A single cysteine lay among the hydrophobic side chains lining the binding site on the tellurite resistance protein TerB. The first helix of a 71-residue minibinder ran along this groove, with an acidic target patch at one end, while the second helix covered the rim. All structures and binding effects described here were predicted by computation, and none was measured experimentally.

Target sequence: MLEWLKTNAAKARETLTTEVAKFKNRTFMEAVANGCALIAAADGVIQSEEKMKMVGFINHSPELKVFSLTDVIKVFTDACAKFEFDFQIGQAEALKTISKIKGKDGEARLLVRVCIAIGGSDGNFDDKEKAACRLICVELGLNPADFEL

Starting binder: SAAVRRADKRELRRYLLLSILLAFSIEVEVEENEELSEEEKERERADRRVVVDKLLAFADAHLSAFLERNQ

Predicted starting complex, target first:
Amino acid sequence: MLEWLKTNAAKARETLTTEVAKFKNRTFMEAVANGCALIAAADGVIQSEEKMKMVGFINHSPELKVFSLTDVIKVFTDACAKFEFDFQIGQAEALKTISKIKGKDGEARLLVRVCIAIGGSDGNFDDKEKAACRLICVELGLNPADFEL
Amino acid sequence: SAAVRRADKRELRRYLLLSILLAFSIEVEVEENEELSEEEKERERADRRVVVDKLLAFADAHLSAFLERNQ
């Protein structure tokens, strides 16, 4: 189990970071960050603890402080804060941001694959996370069946 | 797999999220800086990769320690 989790996480990291780097635009970055926030909110994980741990991890190390409050991290933590404040508002705002890449087929399909990988990172892709990925598909005008959702 | 805990899932998700967001820091933030020439952007990307690689090494160590602690 431990070795499988570490191997699966490292493999997912290499694949996703390589694919994501191909699309060098802010609209896609914001869509990905909001998709990730939506997946995190779907299974009821505590949003404020996840945000605080990520910011705290970045701020703990001298080498990492150069990235604390980067626009990318802020987009994600702001999206999480909206879910924490009001789930319905957080979901609506996240989907609004995600919808900005509708029609950009390569970006839209990659966003869905990123969300599936994050939701299934422990080898267990539950119904709440699947439902969140289906919602993202619908918002992007994609067929969930293409992703086995 | 059946023994995976919610805490383990949160740490794996954090690991992946951090990795993805850091990849964007290299590509999007450098690309958006209009004050840099293309040559300066290439140097900045290389410098950021060095820092990001260190961040990912810290994240790898953190994930490993967390999973081992929760055995």

That cysteine was target Cys36, beneath binder Leu17. Each variant carried replacements in the template, meaning the best binder so far, initially the starting sequence.

## Variant 1: positions 15, 21 and 64

With Y15G+L21I+S64Y, the modelled interface deteriorated. Binder Leu21 had rested against target Met54, Val72, Ile73 and Phe76, while binder Tyr15 had hydrogen-bonded to target Arg13. Glycine removed that side chain and isoleucine may have fitted the pocket poorly, but no reliable pose emerged to show either effect.

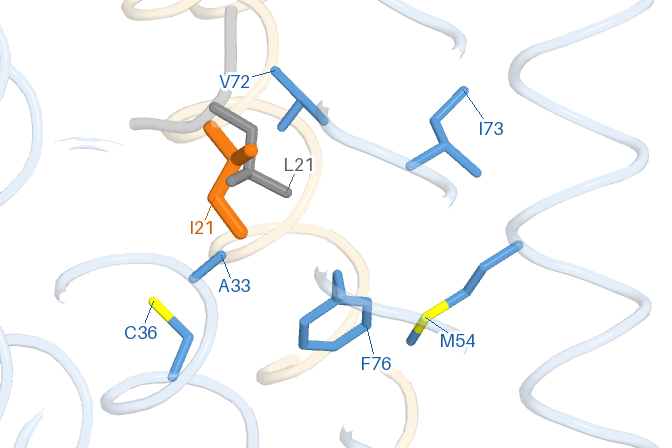
L21I beside target Met54, Val72, Ile73 and Phe76, with the old side chain gray, the new one orange and target residues blue. Throughout, dashed lines are the polar contacts of just the one model drawn; a bond that most other predictions lack is treated as absent in the text.

## Variant 2: positions 14, 21 and 29

R14K+L21A+E29Y also made the modelled interface deteriorate, leaving the binder's placement uncertain. Lysine kept the charge that had paired binder Arg14 with target Glu50, and binder Glu29 had been peripheral. Alanine's inability to fill the space left by binder Leu21 seemed the likeliest cost.

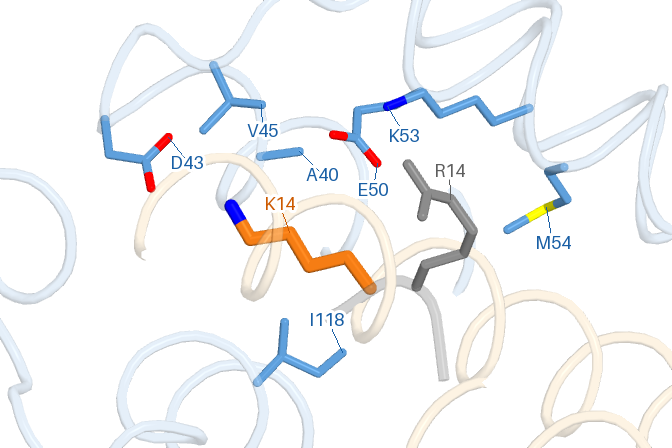
R14K, laid onto the earlier pose, near target Glu50 and Lys53.

## Variant 3: positions 17 and 24

After L17I+F24Q, the modelled interface deteriorated, with no dependable pose. Binder Leu17 had touched target Cys36, Phe76 and Ile118, and binder Phe24 had nestled among target Val20, Phe28, Met29 and Val32. Offering that oily pocket a polar amide was probably the harsher change.

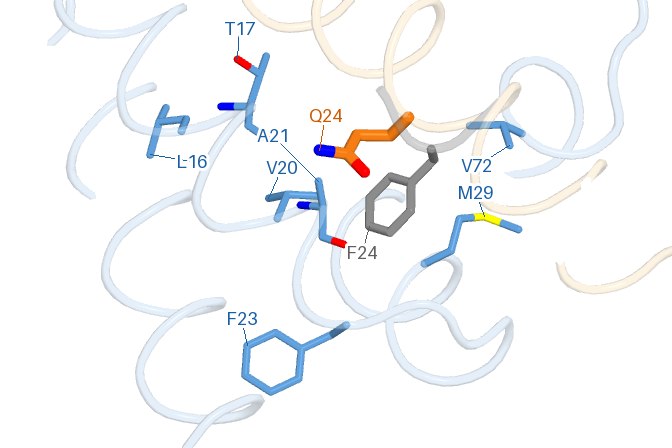
F24Q, laid onto the earlier pose, near target Val20, Met29 and Val72.

## Variant 4: positions 13, 18 and 31

R13K+L18E+E31P brought a deterioration in the modelled interface, and the binder could not be placed reliably. Its Arg13 had bridged target Asp43 and Glu129, and its Leu18 had met target Phe57 and Ile58. Lysine's shorter reach, a buried carboxylate or a proline in the helix could each have contributed.

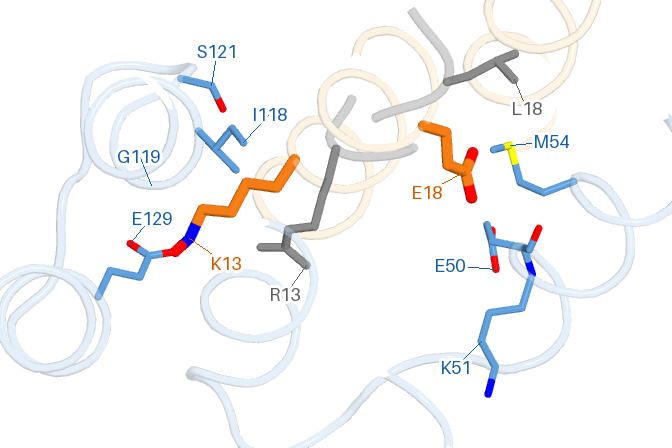
R13K+L18E with target Glu50, Met54, Ile118 and Glu129.

## Variant 5: positions 9, 19 and 21

Under K9S+S19W+L21M, the modelled interface deteriorated, so the starting sequence remained the template. Binder Lys9 had formed salt bridges with target Asp122 and Glu129, which serine could not reproduce. Tryptophan might also have crowded target Arg13, though the pose was too uncertain to tell.

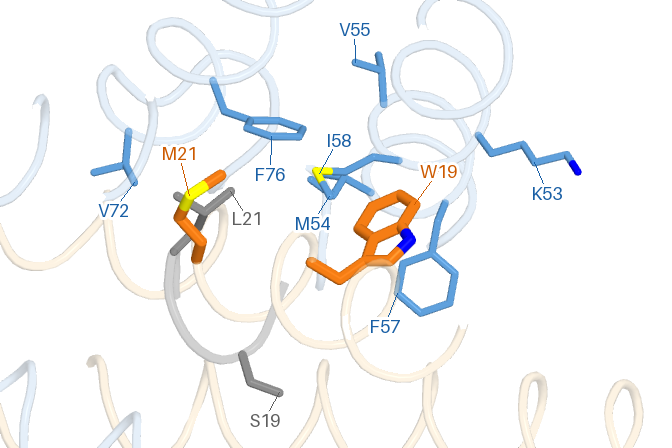
L21M+S19W, laid onto the earlier pose, with target Met54, Phe57, Val72 and Phe76.

## Variant 6: positions 29 and 58

E29P+F58R improved the modelled interface greatly and became the template. Binder Phe58 had leaned on target Phe57, whereas arginine hydrogen-bonded to target Ser61 and the His60 backbone, plausibly suiting this polar rim better. Binder Pro29 made no lasting contact, but nearby binder Ser25 gained a hydrogen bond to the backbone of target Leu69. Proline may have adjusted the helix, so neither replacement could take sole credit.

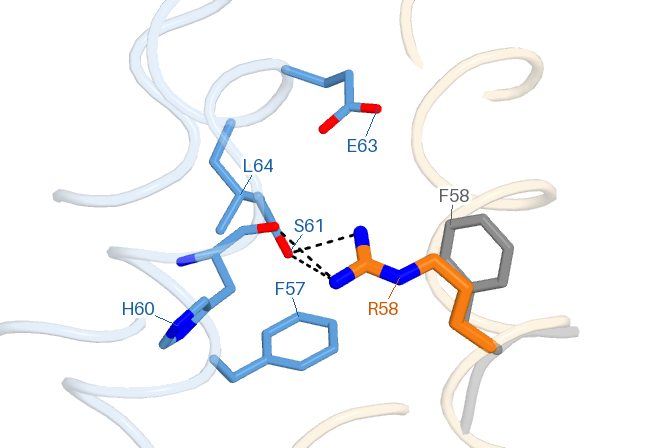
F58R beside target Phe57, His60 and Ser61.

## Variant 7: positions 12 and 31

With L12K+E31R, the modelled interface deteriorated. Binder Lys12 still touched target Asp122 but lost leucine's contact with target Ser121, while binder Arg31 gained a hydrogen bond to the backbone of target Lys24. These modest exchanges did not clearly explain the result.

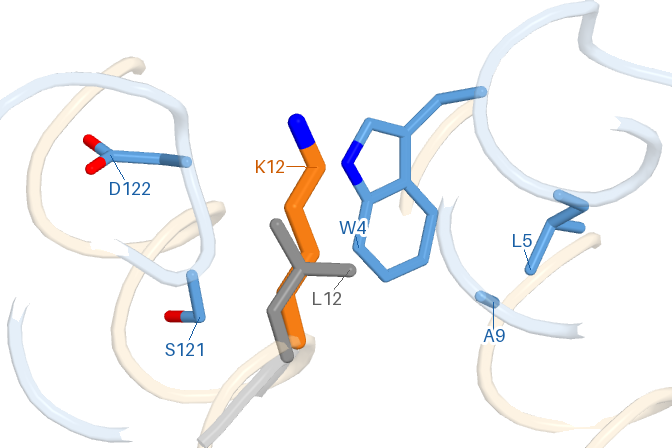
L12K near target Leu5, Ser121 and Asp122.

## Variant 8: positions 9, 17 and 21

K9R+L17Y+L21P caused the modelled interface to deteriorate sharply, and no trustworthy pose remained. Binder Leu17 and Leu21 had flanked target Phe76 in the groove. Proline probably disrupted the helix there, and tyrosine may have been too bulky. The effect of arginine could not be separated.

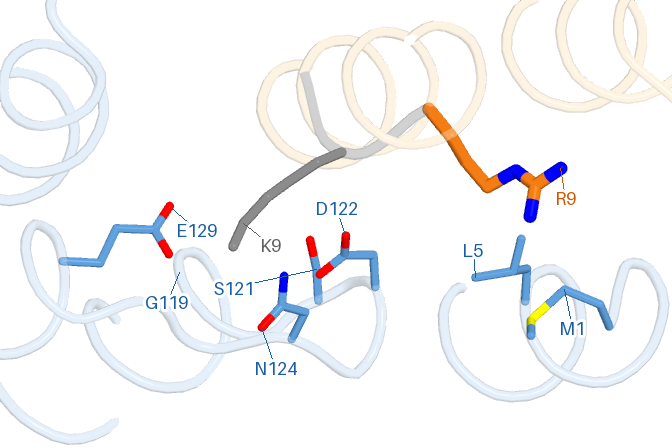
K9R, laid onto the earlier pose, near target Asp122, Asn124 and Glu129.

## Variant 9: positions 24, 48 and 68

For F24Y+R48I+E68Y, the deterioration of the modelled interface was severe, and the pose was unresolved. Binder Arg48 had hydrogen-bonded to the backbone of target Phe67, and binder Glu68 had paired with target Lys6. Both charged side chains were removed while the pocket-filling ring at binder position 24 acquired a hydroxyl, leaving several possible causes.

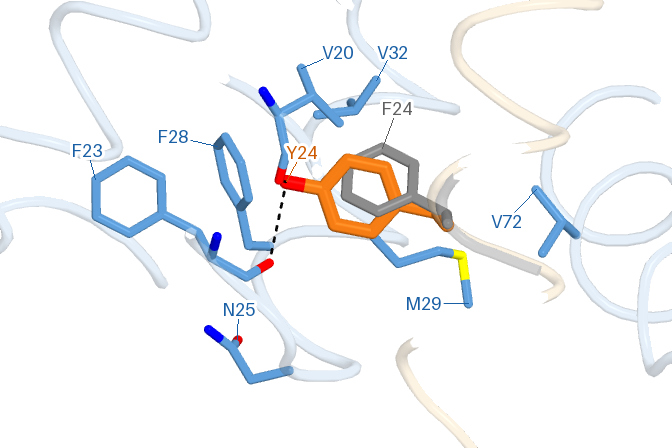
F24Y among target Val20, Phe28, Met29 and Val32.

## Variant 10: positions 17, 27 and 47

L17I+E27T+D47R improved the modelled interface, and all three were carried forward. Binder Ile17 kept leucine's contacts with target Cys36, Met54 and Phe76 and also reached target Ile118. Binder Thr27 touched target Lys24 without the former salt bridge, and binder Arg47 stayed against target Phe67. Better groove packing was one possible reason. The result also pointed toward F24Q as the liability in variant 3, although the template differed.

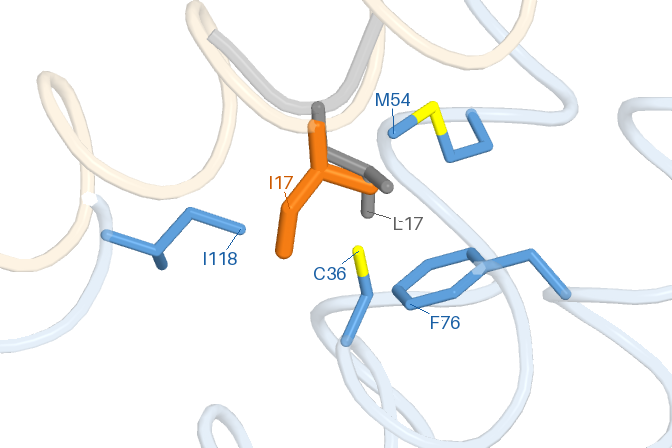
L17I against target Cys36, Met54, Phe76 and Ile118.

## Variant 11: positions 9, 13 and 68

Following K9L+R13E+E68Y, the modelled interface deteriorated steeply, with no credible placement. Binder Lys9 and Arg13 had together engaged target Asp43, Glu50, Asp122 and Glu129. Removing one positive charge and reversing the other probably turned attraction into repulsion.

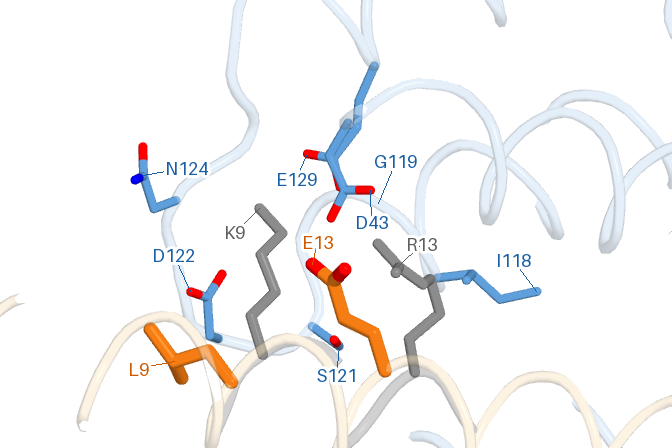
R13E+K9L, laid onto the earlier pose, near target Asp43, Asp122 and Glu129.

## Variant 12: positions 13, 64 and 68

R13F+S64W+E68R made the modelled interface deteriorate markedly, and the binder shifted. Its Phe13 and Arg68 found no stable partners, forfeiting the salt bridges to the acidic patch and to target Lys6. A new contact between binder Trp64 and target Leu5 apparently could not compensate.

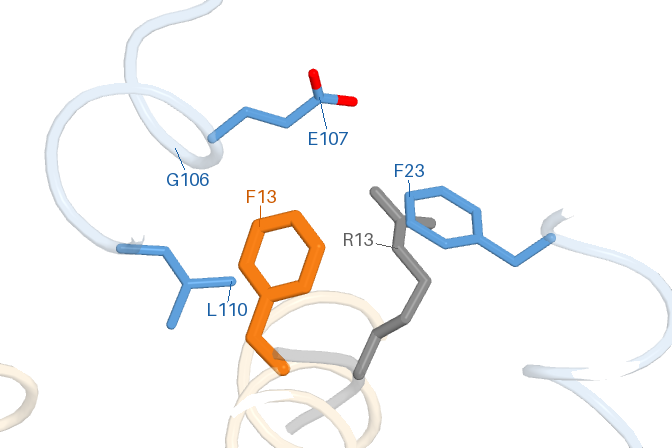
R13F, with the old binder laid onto the new pose, near target Phe23, Glu107 and Leu110.

## Variant 13: positions 24 and 31

With F24Y+E31K, the modelled interface deteriorated greatly. Binder Tyr24 kept the ring's packing and added hydrogen bonds to the target backbone at Val20 and Phe23, as binder Lys31 did at target Lys24. The contacts hardly explained so large a decline, although binder Ile20 lost touch with target Val20. Both variants containing F24Y fared badly, suggesting a cost to burying the hydroxyl, but neither isolated it.

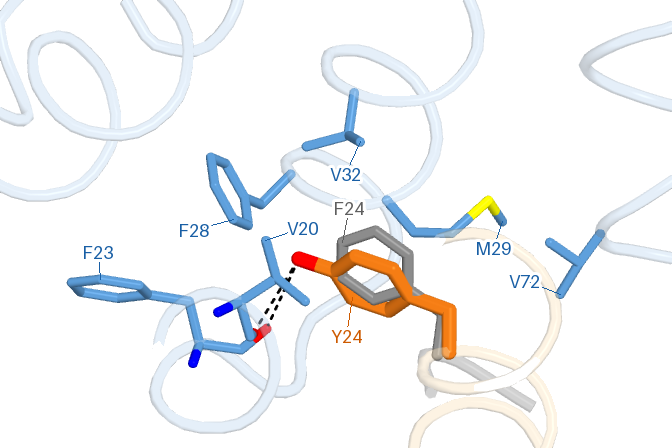
F24Y with target Val20, Phe23, Phe28 and Met29.

## Variant 14: positions 17 and 48

I17Y+R48D led to a large deterioration of the modelled interface. Binder Tyr17 hydrogen-bonded to the backbone of target Ala40 but lost target Met54, and contacts around the acidic patch rearranged, perhaps to accommodate the ring. Binder Asp48 also gave up arginine's contact with target Leu69.

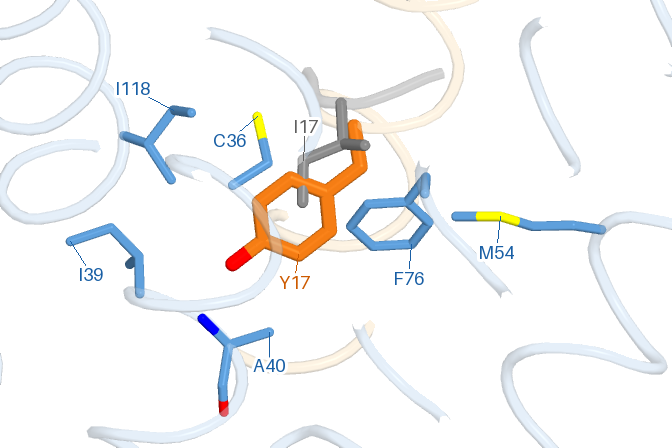
I17Y among target Cys36, Ala40, Met54 and Phe76.

## Variant 15: positions 9, 11 and 28

Under K9H+E11D+V28Y, the modelled interface deteriorated heavily. Binder Tyr28 gained hydrogen bonds to target Arg26 and Asp71. However, binder His9 lacked lysine's salt bridges and backbone hydrogen bonds, and binder Asp11 no longer paired with target Lys53. Those losses probably outweighed the gains at the other end of the helix.

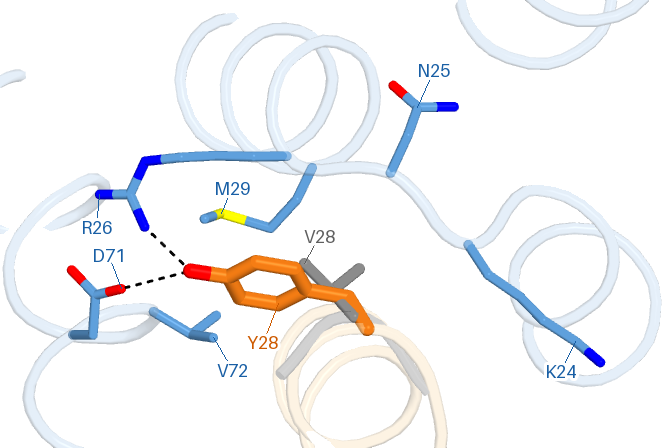
V28Y beside target Arg26, Met29, Asp71 and Val72.

## Variant 16: positions 12, 13 and 29

After L12T+R13Y+P29Y, the modelled interface deteriorated drastically, and no pose could be trusted. Tyrosine could not replace the salt bridges from binder Arg13 to target Asp43, Glu50 and Glu129. That was consistent with the other replacements of this arginine, though the accompanying changes may have mattered too.

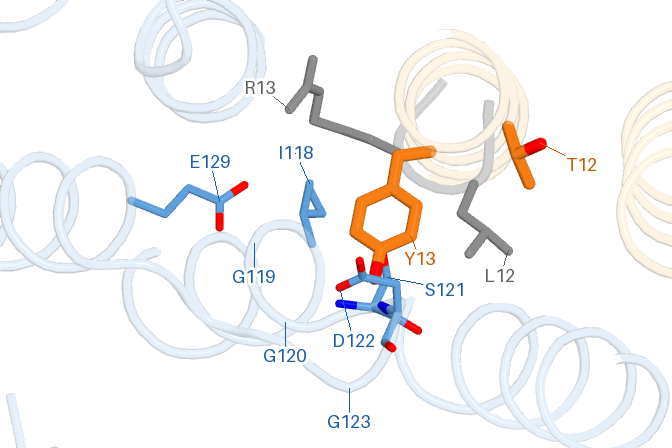
R13Y+L12T, laid onto the earlier pose, near target Ser121, Asp122 and Glu129.

## Variant 17: positions 8, 12 and 55

With D8I+L12I+L55I, the modelled interface improved, giving a new template. Binder Ile8 reached target Leu5, where aspartate had lacked a steady partner, and binder Ile12 preserved the contacts with target Ser121 and Asp122. Binder Ile55 retained target Phe57 and Leu64 while adding target Ile58 and Ser61. Broader nonpolar coverage of the edges was a plausible shared explanation.

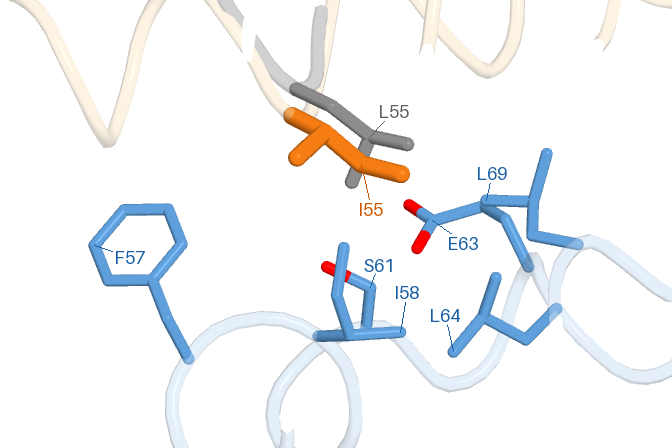
L55I against target Phe57, Ile58, Ser61 and Leu64.

## Variant 18: positions 20, 27 and 47

I20L+T27V+R47E left the modelled interface essentially unchanged, and the template was kept. Binder Leu20 traded target Ile118 for Thr17, and binder Val27 added target Ala21. Binder Glu47 still lay against target Phe67, suggesting that this contact depended little on charge.

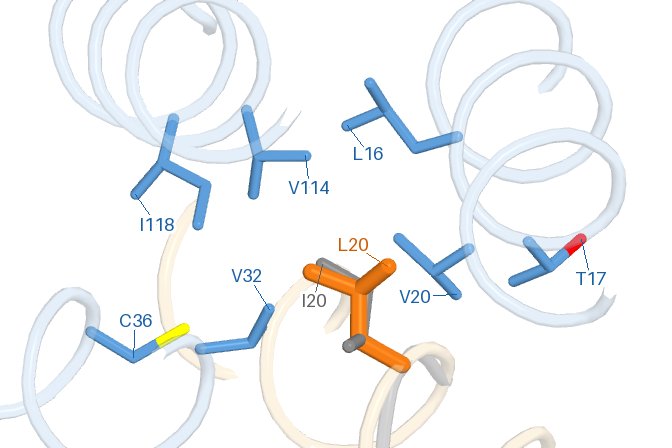
I20L near target Leu16, Thr17, Val20 and Ile118.

## Variant 19: positions 14, 47 and 62

With R14S+R47K+H62R, the modelled interface held about level, and the replacements were not adopted. Binder Ser14 lost the salt bridge to target Glu50 but also removed a positive charge beside target Lys53, effects that may have cancelled. Binder Lys47 stayed on target Phe67, while binder Arg62 lost histidine's contact with target Phe57.

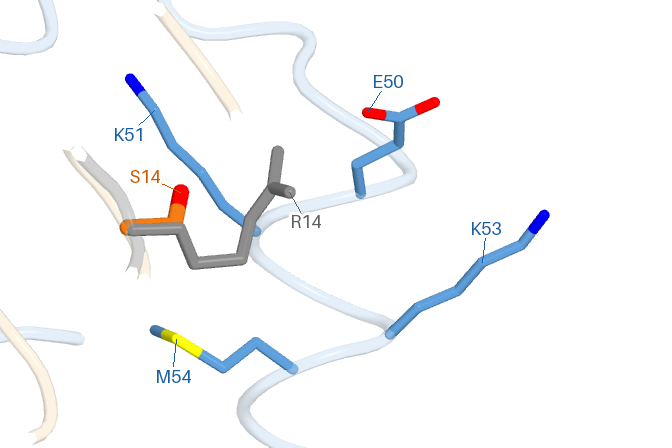
R14S beside target Glu50, Lys53 and Met54.

## What the predictions favored

The best design was variant 17, whose modelled interface was greatly improved over the start. It carried D8I+L12I+L17I+E27T+E29P+D47R+L55I+F58R.

Final binder: SAAVRRAIKREIRRYLILSILLAFSITVPVEENEELSEEEKERERARRRVVVDKILARADAHLSAFLERNQ

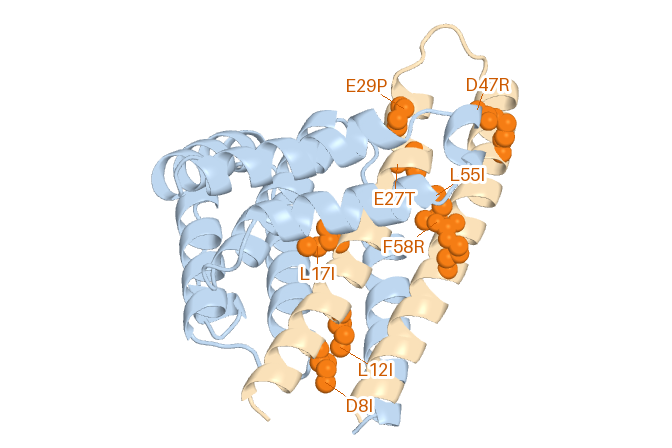
The final complex, with the target pale blue, the binder pale orange and side chains differing from the start shown as orange spheres.

Because replacements always came in groups, preferences at single positions remained inferences. The predictions favored a first helix with Lys9 and Arg13 facing the target's acidic patch, followed by a hydrophobic stripe along the groove around target Cys36. That stripe used aliphatic side chains at binder positions 17 and 20, leucine at 21 and phenylalanine at 24.

At the edges, the favored binder had isoleucines at 8, 12 and 55, proline at 29, and an arginine at 58 able to hydrogen-bond to target Ser61. Binder positions 14, 27, 47 and 62 appeared more tolerant. The predictions disfavored replacing binder Lys9, Arg13 or Leu21, placing tyrosine at 17, or adding polarity at 24, even where new hydrogen bonds appeared.